# Designing a minibinder for an NADH-dependent flavin reductase

The target was an NADH-dependent flavin reductase from Pseudomonadota, a type of enzyme that uses NADH to reduce flavins. The binding site combined helices, strands and loops, with a mix of basic, polar and hydrophobic side chains.

Target sequence: MLQSMTSRPPASDALRQGASTDEQTTPAFTAREFRNAMGQFATGVVVISTEIGGEPHAMTANAFMSGSLEPPLVLVSVACTARMHEKIRNAGMFGISVLAHGQDDISQHFAGKPSERYAPVFERVGGVPVIEGAAVRLAAQLRHAYPCGDHTLFVGEVHEMFTHTDAPQPLLFHAGRYGRLAESN

Starting binder, 70 residues: MIDLEKYVKVNSETDREALEEVQKIQRESIGVDLAKAKARFEYLREDPDMLEDLKSGKVTFGEFNLFMQI

Co-folded model of the target and the binder:
Amino acid sequence: MLQSMTSRPPASDALRQGASTDEQTTPAFTAREFRNAMGQFATGVVVISTEIGGEPHAMTANAFMSGSLEPPLVLVSVACTARMHEKIRNAGMFGISVLAHGQDDISQHFAGKPSERYAPVFERVGGVPVIEGAAVRLAAQLRHAYPCGDHTLFVGEVHEMFTHTDAPQPLLFHAGRYGRLAESN
Amino acid sequence: MIDLEKYVKVNSETDREALEEVQKIQRESIGVDLAKAKARFEYLREDPDMLEDLKSGKVTFGEFNLFMQI
Repeated sequence: MLQSMTSRPPASDALRQGASTDEQTTPAFTAREFRNAMGQFATGVVVISTEIGGEPHAMTANAFMSGSLEPPLVLVSVACTARMHEKIRNAGMFGISVLAHGQDDISQHFAGKPSERYAPVFERVGGVPVIEGAAVRLAAQLRHAYPCGDHTLFVGEVHEMFTHTDAPQPLLFHAGRYGRLAESN
Repeated sequence: MIDLEKYVKVNSETDREALEEVQKIQRESIGVDLAKAKARFEYLREDPDMLEDLKSGKVTFGEFNLFMQI
């Protein structure tokens, strides 16, 4: 059954500031171009984790940032269709493990490419599992869940955090490749 | 196993190679549903450098899976 009203405002309403038709315009770039451009922004790599009924769940991501100092907030952007999405909401808490150089097998494992060599080794921080040996391990209470297009932006307040005593080199991600910081002479 | 060929258009040799790589990704990865498989195919058919890097193993499937998250 179709609505009988199909009209669109004419362009004669140009007196409105920046007005056009009510129709959304297509961006000047494709989804592929957007992904490729975002890949130029070098990031670290994290593992997002949580626990449901005593069972750990984890997902590799790079859409992570600090959000605030007071209170101490971190953010992760998680696709609405990812299995981790509902797990974070149900648990009300999540862990972040900032991976070190040399933990790329762990990254691949939780990015959906299981490794027969790697058995996950978790430790507990602030009531959640995190990746043993990661450069930073933290636990956060879920504070906000904002709609963000086809993602949800989860905001967590950090209540426990540890850094690796050896200050290891980070695992980096750039243009679809793992990387590391260059060493100085 | 999703028969991705039923859901995409294959118009070139590059498209066929992209289809083959996504099928390999499906077999060797977990969590690659139809929507994700289609997105990977559409990406690879338009990025021959990434397609070649996957074929040669210069980029691993795990690296590509992370790259495709956003």

All structures and effects on binding here were computed rather than measured, and may be mistaken. Each variant was built from, and compared with, the best design so far, called the baseline. All swaps were in the binder.

## Glu28 to His

Glu28, in helix 1, formed a salt bridge with the target's Lys113. Swapping it for His was expected to leave affinity about the same, and the baseline stayed. His28 still lay against the lysine, without the bridge. Binder Phe61 now also touched Lys113, and binder Asp47 paired with target Arg32, possibly offsetting the loss.

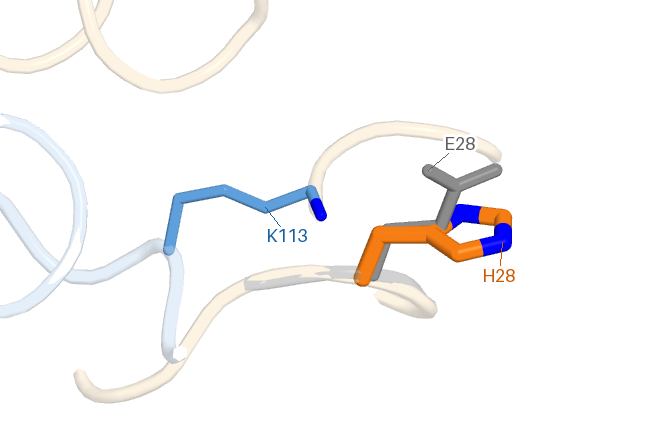
Glu28 to His beside target Lys113, with the old side chain gray, the new one orange and target residues blue. Here and below, any dashes link polar atoms that lie close in one sampled model; only those that persist from model to model count as bonds in the text.

## Glu63 to Ile

Glu63, in helix 4, rested against the target's Arg177 and Tyr178, forming a salt bridge with the arginine and a hydrogen bond to the tyrosine's backbone. Ile here was expected to reduce affinity sharply, and no reliable binding position emerged. A hydrocarbon side chain can make neither bond, which probably explained the loss.

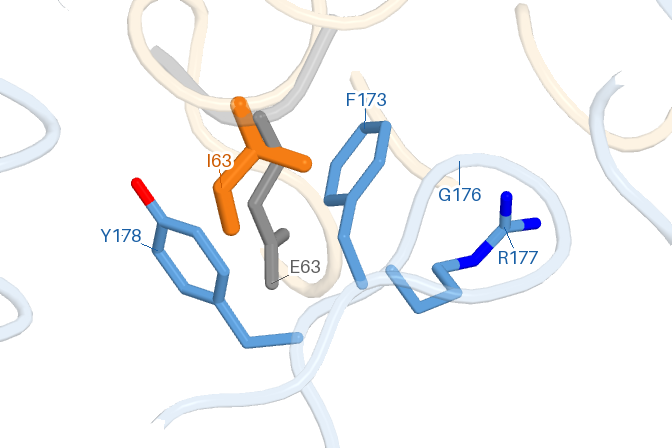
Glu63 to Ile near target Arg177 and Tyr178.

## Glu28 to Asp, Lys58 to Tyr, Phe67 to Trp

Glu28 paired with target Lys113. Lys58, in a loop, made a backbone hydrogen bond with target Arg177 despite their like charges. Phe67, in helix 4, nestled among target Arg35, Phe173, Ala175 and Gly176.

Together, the swaps were expected to reduce affinity. Yet Asp28 kept the salt bridge, Tyr58 added a hydrogen bond to Arg177, and Trp67 also reached target Asn36 and Gly39. These contacts did not explain the decline.

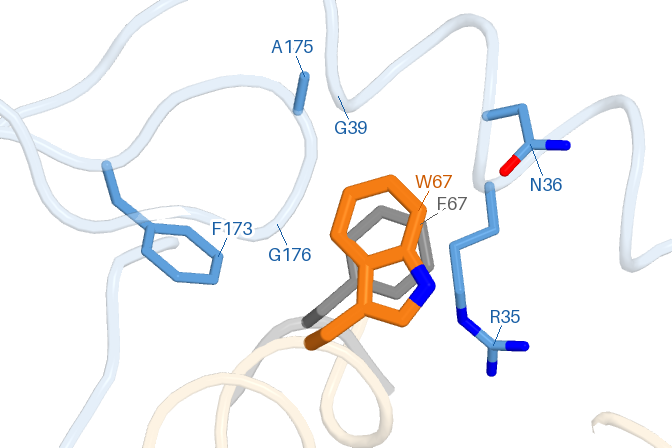
Phe67 to Trp among target Arg35, Asn36, Gly39 and Phe173.

## Lys58 to Leu, Glu63 to Ile, Gln69 to Glu

Lys58 and Glu63 both engaged target Arg177, while Gln69, in helix 4, hydrogen-bonded to the backbone of target Thr60. This variant was expected to reduce affinity greatly and could not be placed with confidence. Ile63 had done the same alone, so little could be learned about the other swaps.

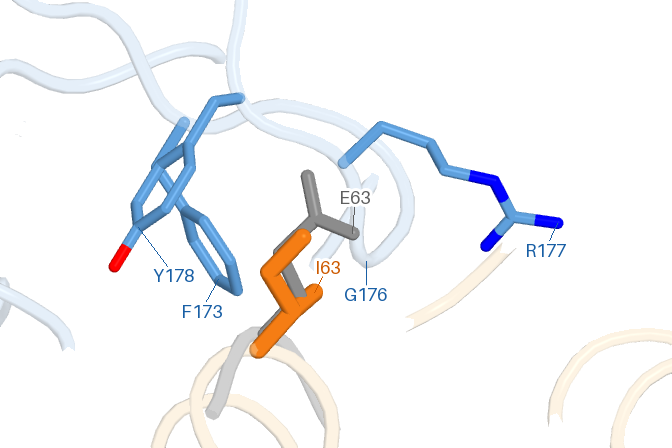
Glu63 to Ile near target Phe173, Gly176, Arg177 and Tyr178.

## Ser29 to Gln, Glu46 to Gln, Ile70 to Tyr

Ser29, in a loop, grazed target Gly112 and Lys113. Glu46, in helix 2, leaned on target Arg32, and the terminal Ile70 made a backbone hydrogen bond with target Arg35.

The combination was expected to reduce affinity. Gln29 settled against Gly112, and Tyr70 reached target Met38, Gly39 and Asn62, hydrogen-bonding to the last. However, Gln46 hardly met Arg32, the bond to Arg35 vanished, and binder Ile30 lost its backbone hydrogen bond with Gly112. Those losses may have outweighed the gains.

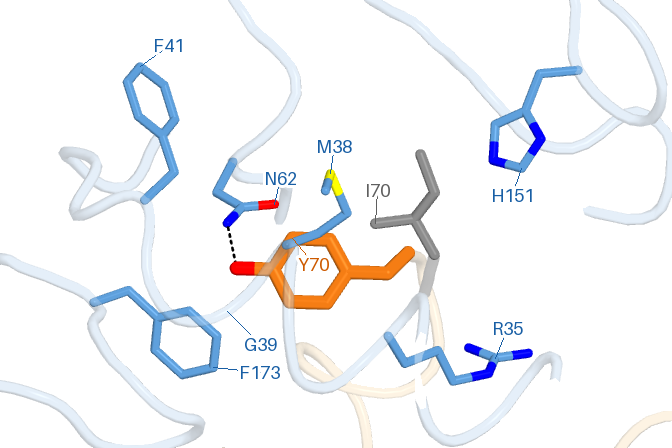
Ile70 to Tyr near target Arg35, Met38, Gly39 and Asn62.

## Tyr43 to His, Lys58 to Gln, Gln69 to His

Tyr43, in helix 2, lay across target Arg32 and Arg35. Lys58 bonded to target Arg177, and Gln69 to the backbone of target Thr60. Replacing all three was expected to reduce affinity. The smaller His43 ring no longer reached Arg35, and Gln58 and His69 only brushed their partners. Any of these loosened contacts could have contributed.

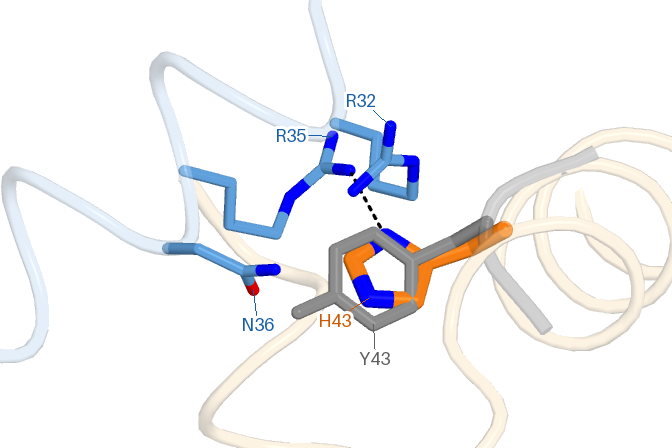
Tyr43 to His beside target Arg32, Arg35 and Asn36.

## Lys58 to Glu, Gly62 to Arg, Ile70 to Asp

Lys58 and Ile70 made backbone hydrogen bonds with target Arg177 and Arg35, respectively. Gly62, in helix 4, skimmed target Gln108, Ala111, Lys113 and Tyr178. The variant was expected to reduce affinity severely, and its placement was uncertain. Arginine may have been too bulky for the glycine's space, though that swap was not isolated.

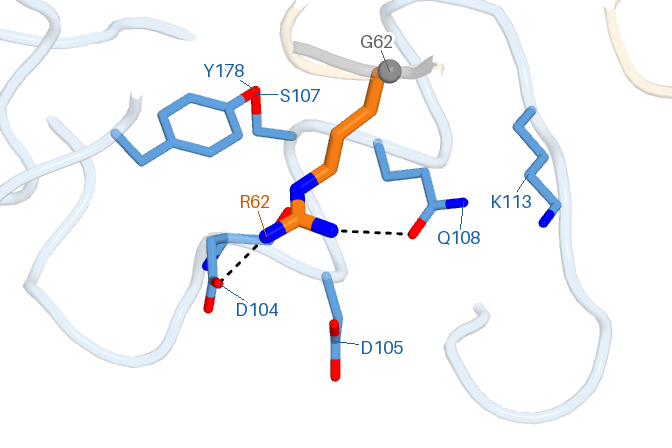
Gly62 to Arg near target Gln108, Lys113 and Tyr178.

## Met68 to Arg

Met68, in helix 4, lay against target Arg35 and made a backbone hydrogen bond with it. This single swap was expected to reduce affinity steeply, leaving no dependable model of the complex. Repulsion between neighboring arginines was a plausible cause.

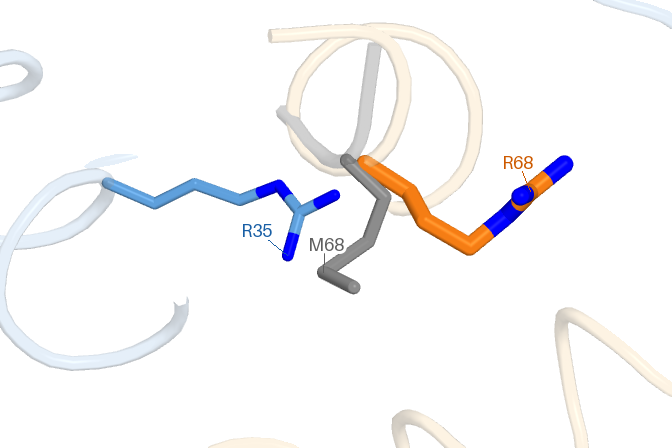
Met68 to Arg beside target Arg35.

## Glu21 to Met

Glu21, in helix 1, had no lasting contact with the target. Met here was expected to enhance affinity, and the variant became the baseline. Met21 also stayed clear of the target, but binder Glu28 gained a backbone hydrogen bond with target Lys113. The benefit was probably indirect, perhaps through how helix 1 sat.

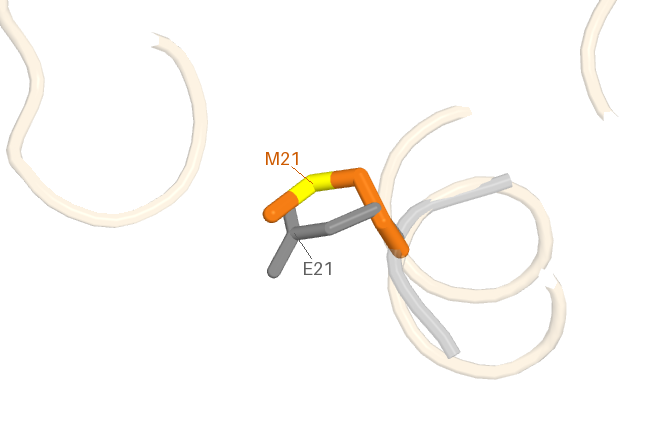
Glu21 to Met, with no target residue near enough to draw.

## Glu28 to Phe, Ile30 to Val, Asn65 to Leu

Glu28 held target Lys113. Ile30, in a loop, touched target Gly112 and Pro114 and shared a backbone hydrogen bond with the glycine. Asn65, in helix 4, hydrogen-bonded to the backbone of target Ala111.

These swaps were expected to enhance affinity, and all entered the baseline. Phe28 covered Gly112 and Lys113, Val30 kept just the backbone bond, and Leu65 rested on Ala111. Nonpolar contact may have suited this patch, where the small target residues offered little polar side-chain chemistry, but no single swap could be credited.

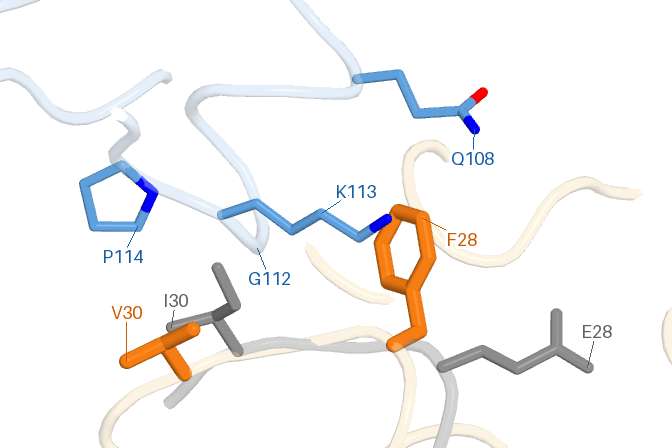
Glu28 to Phe and Ile30 to Val near target Gly112, Lys113 and Pro114.

## Gly62 to Glu

Gly62 sat just within reach of target Gln108, Ala111 and Tyr178. Giving it a glutamate side chain was expected to reduce affinity. Glu62 pressed against Gln108, while binder Thr60 lost its hydrogen bond to that residue. Binder Val30 also lost its bond with target Gly112, and Leu65 left Ala111. The added bulk probably pushed the surfaces apart, consistent with the earlier variant containing Arg62.

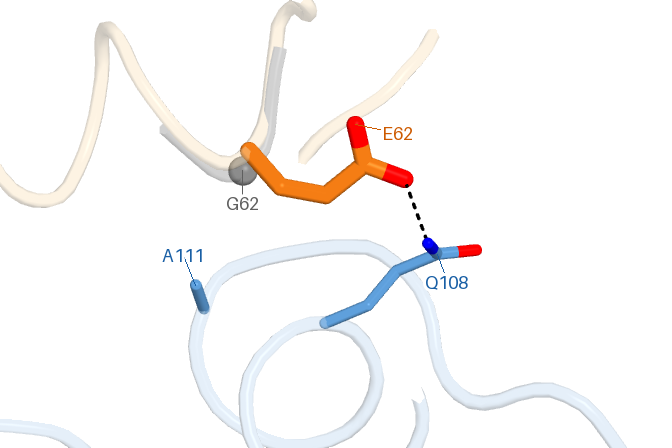
Gly62 to Glu beside target Gln108 and Ala111.

## Lys24 to Arg, Phe28 to Glu, Phe61 to Ile

Lys24, in helix 1, and Phe61, in helix 4, had no consistent target contacts, while Phe28 covered target Gly112 and Lys113. The set was expected to enhance affinity and became the baseline. Arg24 remained away from the target, Glu28 restored the salt bridge with Lys113, and Ile61 met the same lysine. Pairing its charge while shielding its hydrocarbon stem may have helped.

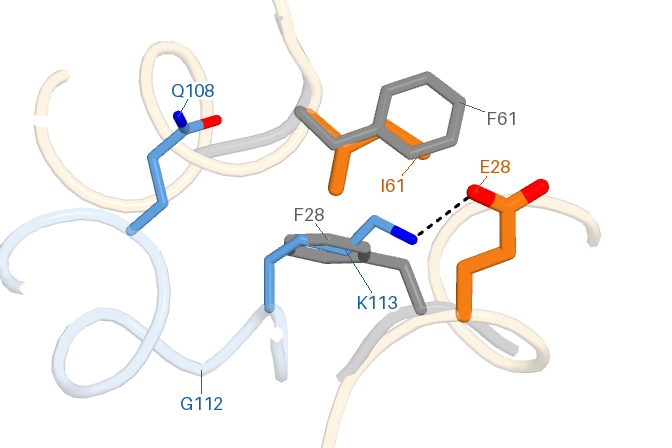
Phe28 to Glu and Phe61 to Ile near target Gln108, Gly112 and Lys113.

## Glu20 to Lys, Ala35 to Glu, Gln69 to Arg

Binder Glu20 and Ala35, in helices 1 and 2, lay outside the interface, and Gln69 bonded to the backbone of target Thr60. The swaps were expected to reduce affinity substantially. Arg69 kept that bond and added others to the backbones of target Phe110 and Ala111. However, binder Glu46 and Asp47 lost their bonds with target Arg32, and Tyr43 left target Asn36. Disruption of that patch may have outweighed the new bonds.

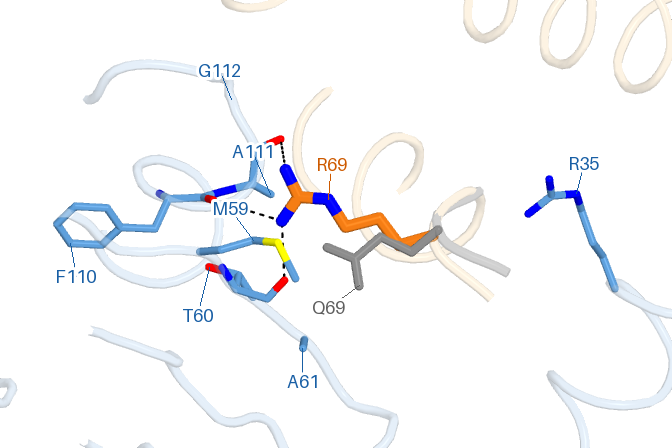
Gln69 to Arg near target Met59, Thr60, Phe110 and Ala111.

## Ser29 to Pro, Val59 to Ser, Glu63 to Ala

Ser29 lightly touched target Gly112 and Pro114. Val59, in a loop, and Glu63 both met target Arg177, and Glu63 still bonded to the backbone of target Tyr178. This variant was expected to reduce affinity drastically and had no convincing bound arrangement. Like Ile, Ala could not make the glutamate's hydrogen bond, although the other swaps may also have mattered.

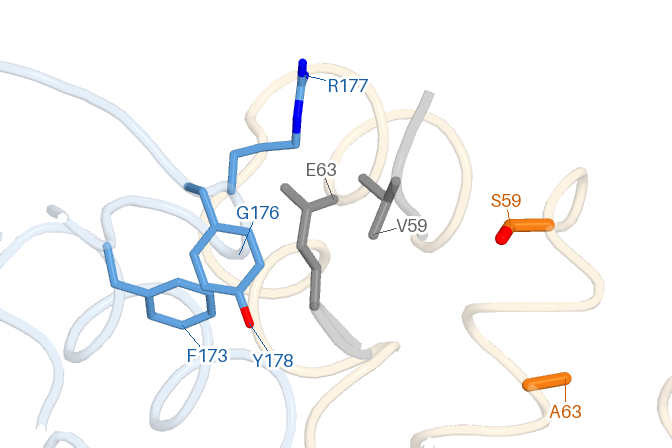
Glu63 to Ala and Val59 to Ser near target Arg177 and Tyr178, with the variant overlaid on the earlier design's pose.

## Lys36 to Tyr, Asp47 to Tyr, Leu65 to Ile

Lys36, in helix 2, had no persistent target contact. Asp47, in a loop, formed a salt bridge with target Arg32 and a hydrogen bond to target Asn36. Leu65 spanned target Ala111, Gly112 and Lys113.

The changes were expected to reduce affinity by a wide margin. Tyr36 scarcely reached the target, Tyr47 touched Arg32 but made neither bond, and Ile65 met only Ala111. Binder Tyr43 and Glu46 also lost interactions with target Arg35 and Arg32, respectively. Weakening separate patches at once probably accounted for the drop.

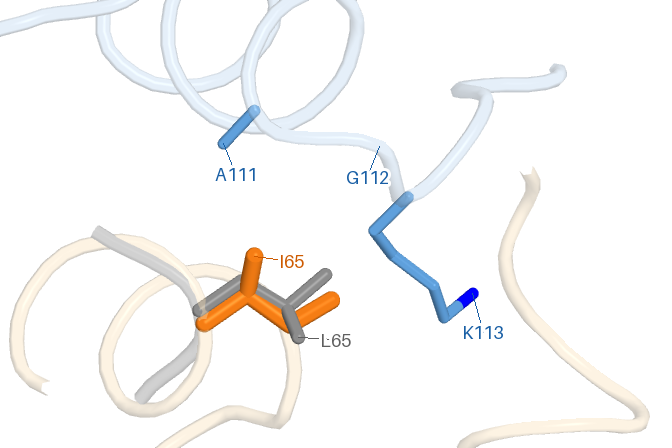
Leu65 to Ile beside target Ala111, Gly112 and Lys113.

## Val30 to Glu, Glu46 to Leu, Lys58 to Val

Val30, Glu46 and Lys58 made backbone hydrogen bonds with target Gly112, Arg32 and Arg177, respectively, and Val30 also touched target Pro114. Swapping them was expected to reduce affinity heavily, and no trustworthy placement was found. A charge at position 30 may have suited the glycine and proline poorly, but the cause remained unresolved.

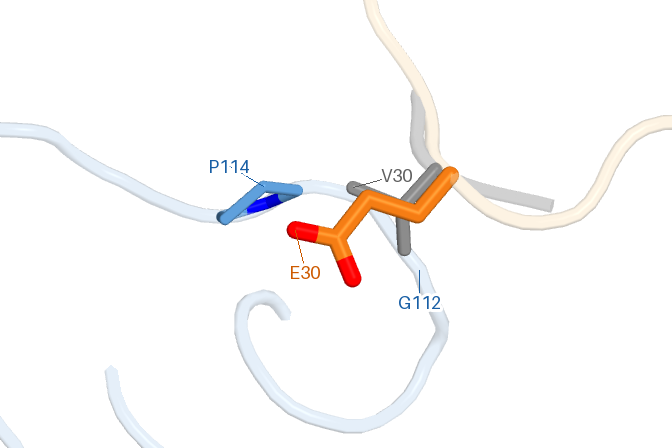
Val30 to Glu beside target Gly112 and Pro114.

## Val30 to Phe, Glu63 to Asp, Leu65 to Glu

Val30 and Leu65 lined the target's stretch from Ala111 to Pro114, while Glu63 reached the backbone of target Tyr178. The variant was expected to reduce affinity markedly, with its binding position undetermined. Asp63 may have been too short, Phe30 too large or Glu65 too polar, and these effects could not be separated.

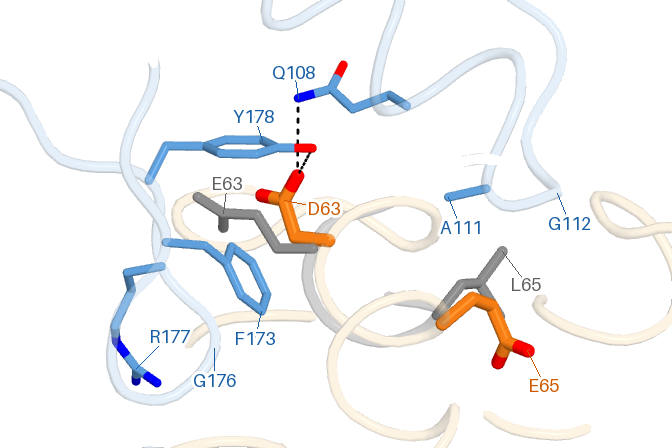
Glu63 to Asp and Leu65 to Glu near target Ala111, Gly112, Arg177 and Tyr178.

## The final design

The best design carried Glu21 to Met, Lys24 to Arg, Ile30 to Val, Phe61 to Ile and Asn65 to Leu, with Glu28 restored. Together, these swaps were expected to enhance affinity greatly over the starting binder, and the interface was predicted with confidence.

Final sequence: MIDLEKYVKVNSETDREALEMVQRIQRESVGVDLAKAKARFEYLREDPDMLEDLKSGKVTIGEFLLFMQI

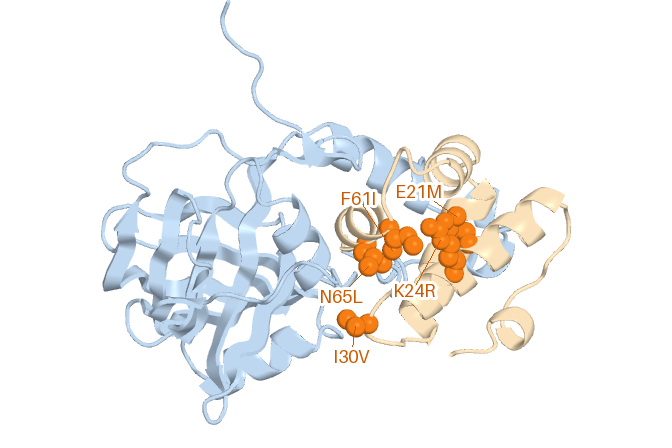
The final complex, with the target pale blue, the binder pale orange and side chains that differ from the start as orange spheres.

## What this target wants from a binder

The predictions favored an interface built around helix 4. Glu63 reached the backbone of target Tyr178, and every variant replacing it fared far worse. Gly62 apparently needed to stay small, and Met68 supplied a neutral neighbor for target Arg35. Leu66, never varied, joined Phe67 in hydrophobic contact with target Phe173.

Along the target's Ala111 to Pro114, the favored combination was aliphatic Val30, Ile61 and Leu65, with Val30's backbone bond intact and Glu28 pairing with Lys113. Around target Arg32, Arg35 and Asn36, it was aromatic Tyr43 with acidic Glu46 and Asp47. Lys58 and Gln69 were best retained, though they were only changed alongside other residues.

The predictions argued against a nonpolar residue at binder position 63, bulk at 62 and arginine at 68. They also disfavored variants that gained local contacts while losing established bonds with target Gly112 or Arg32.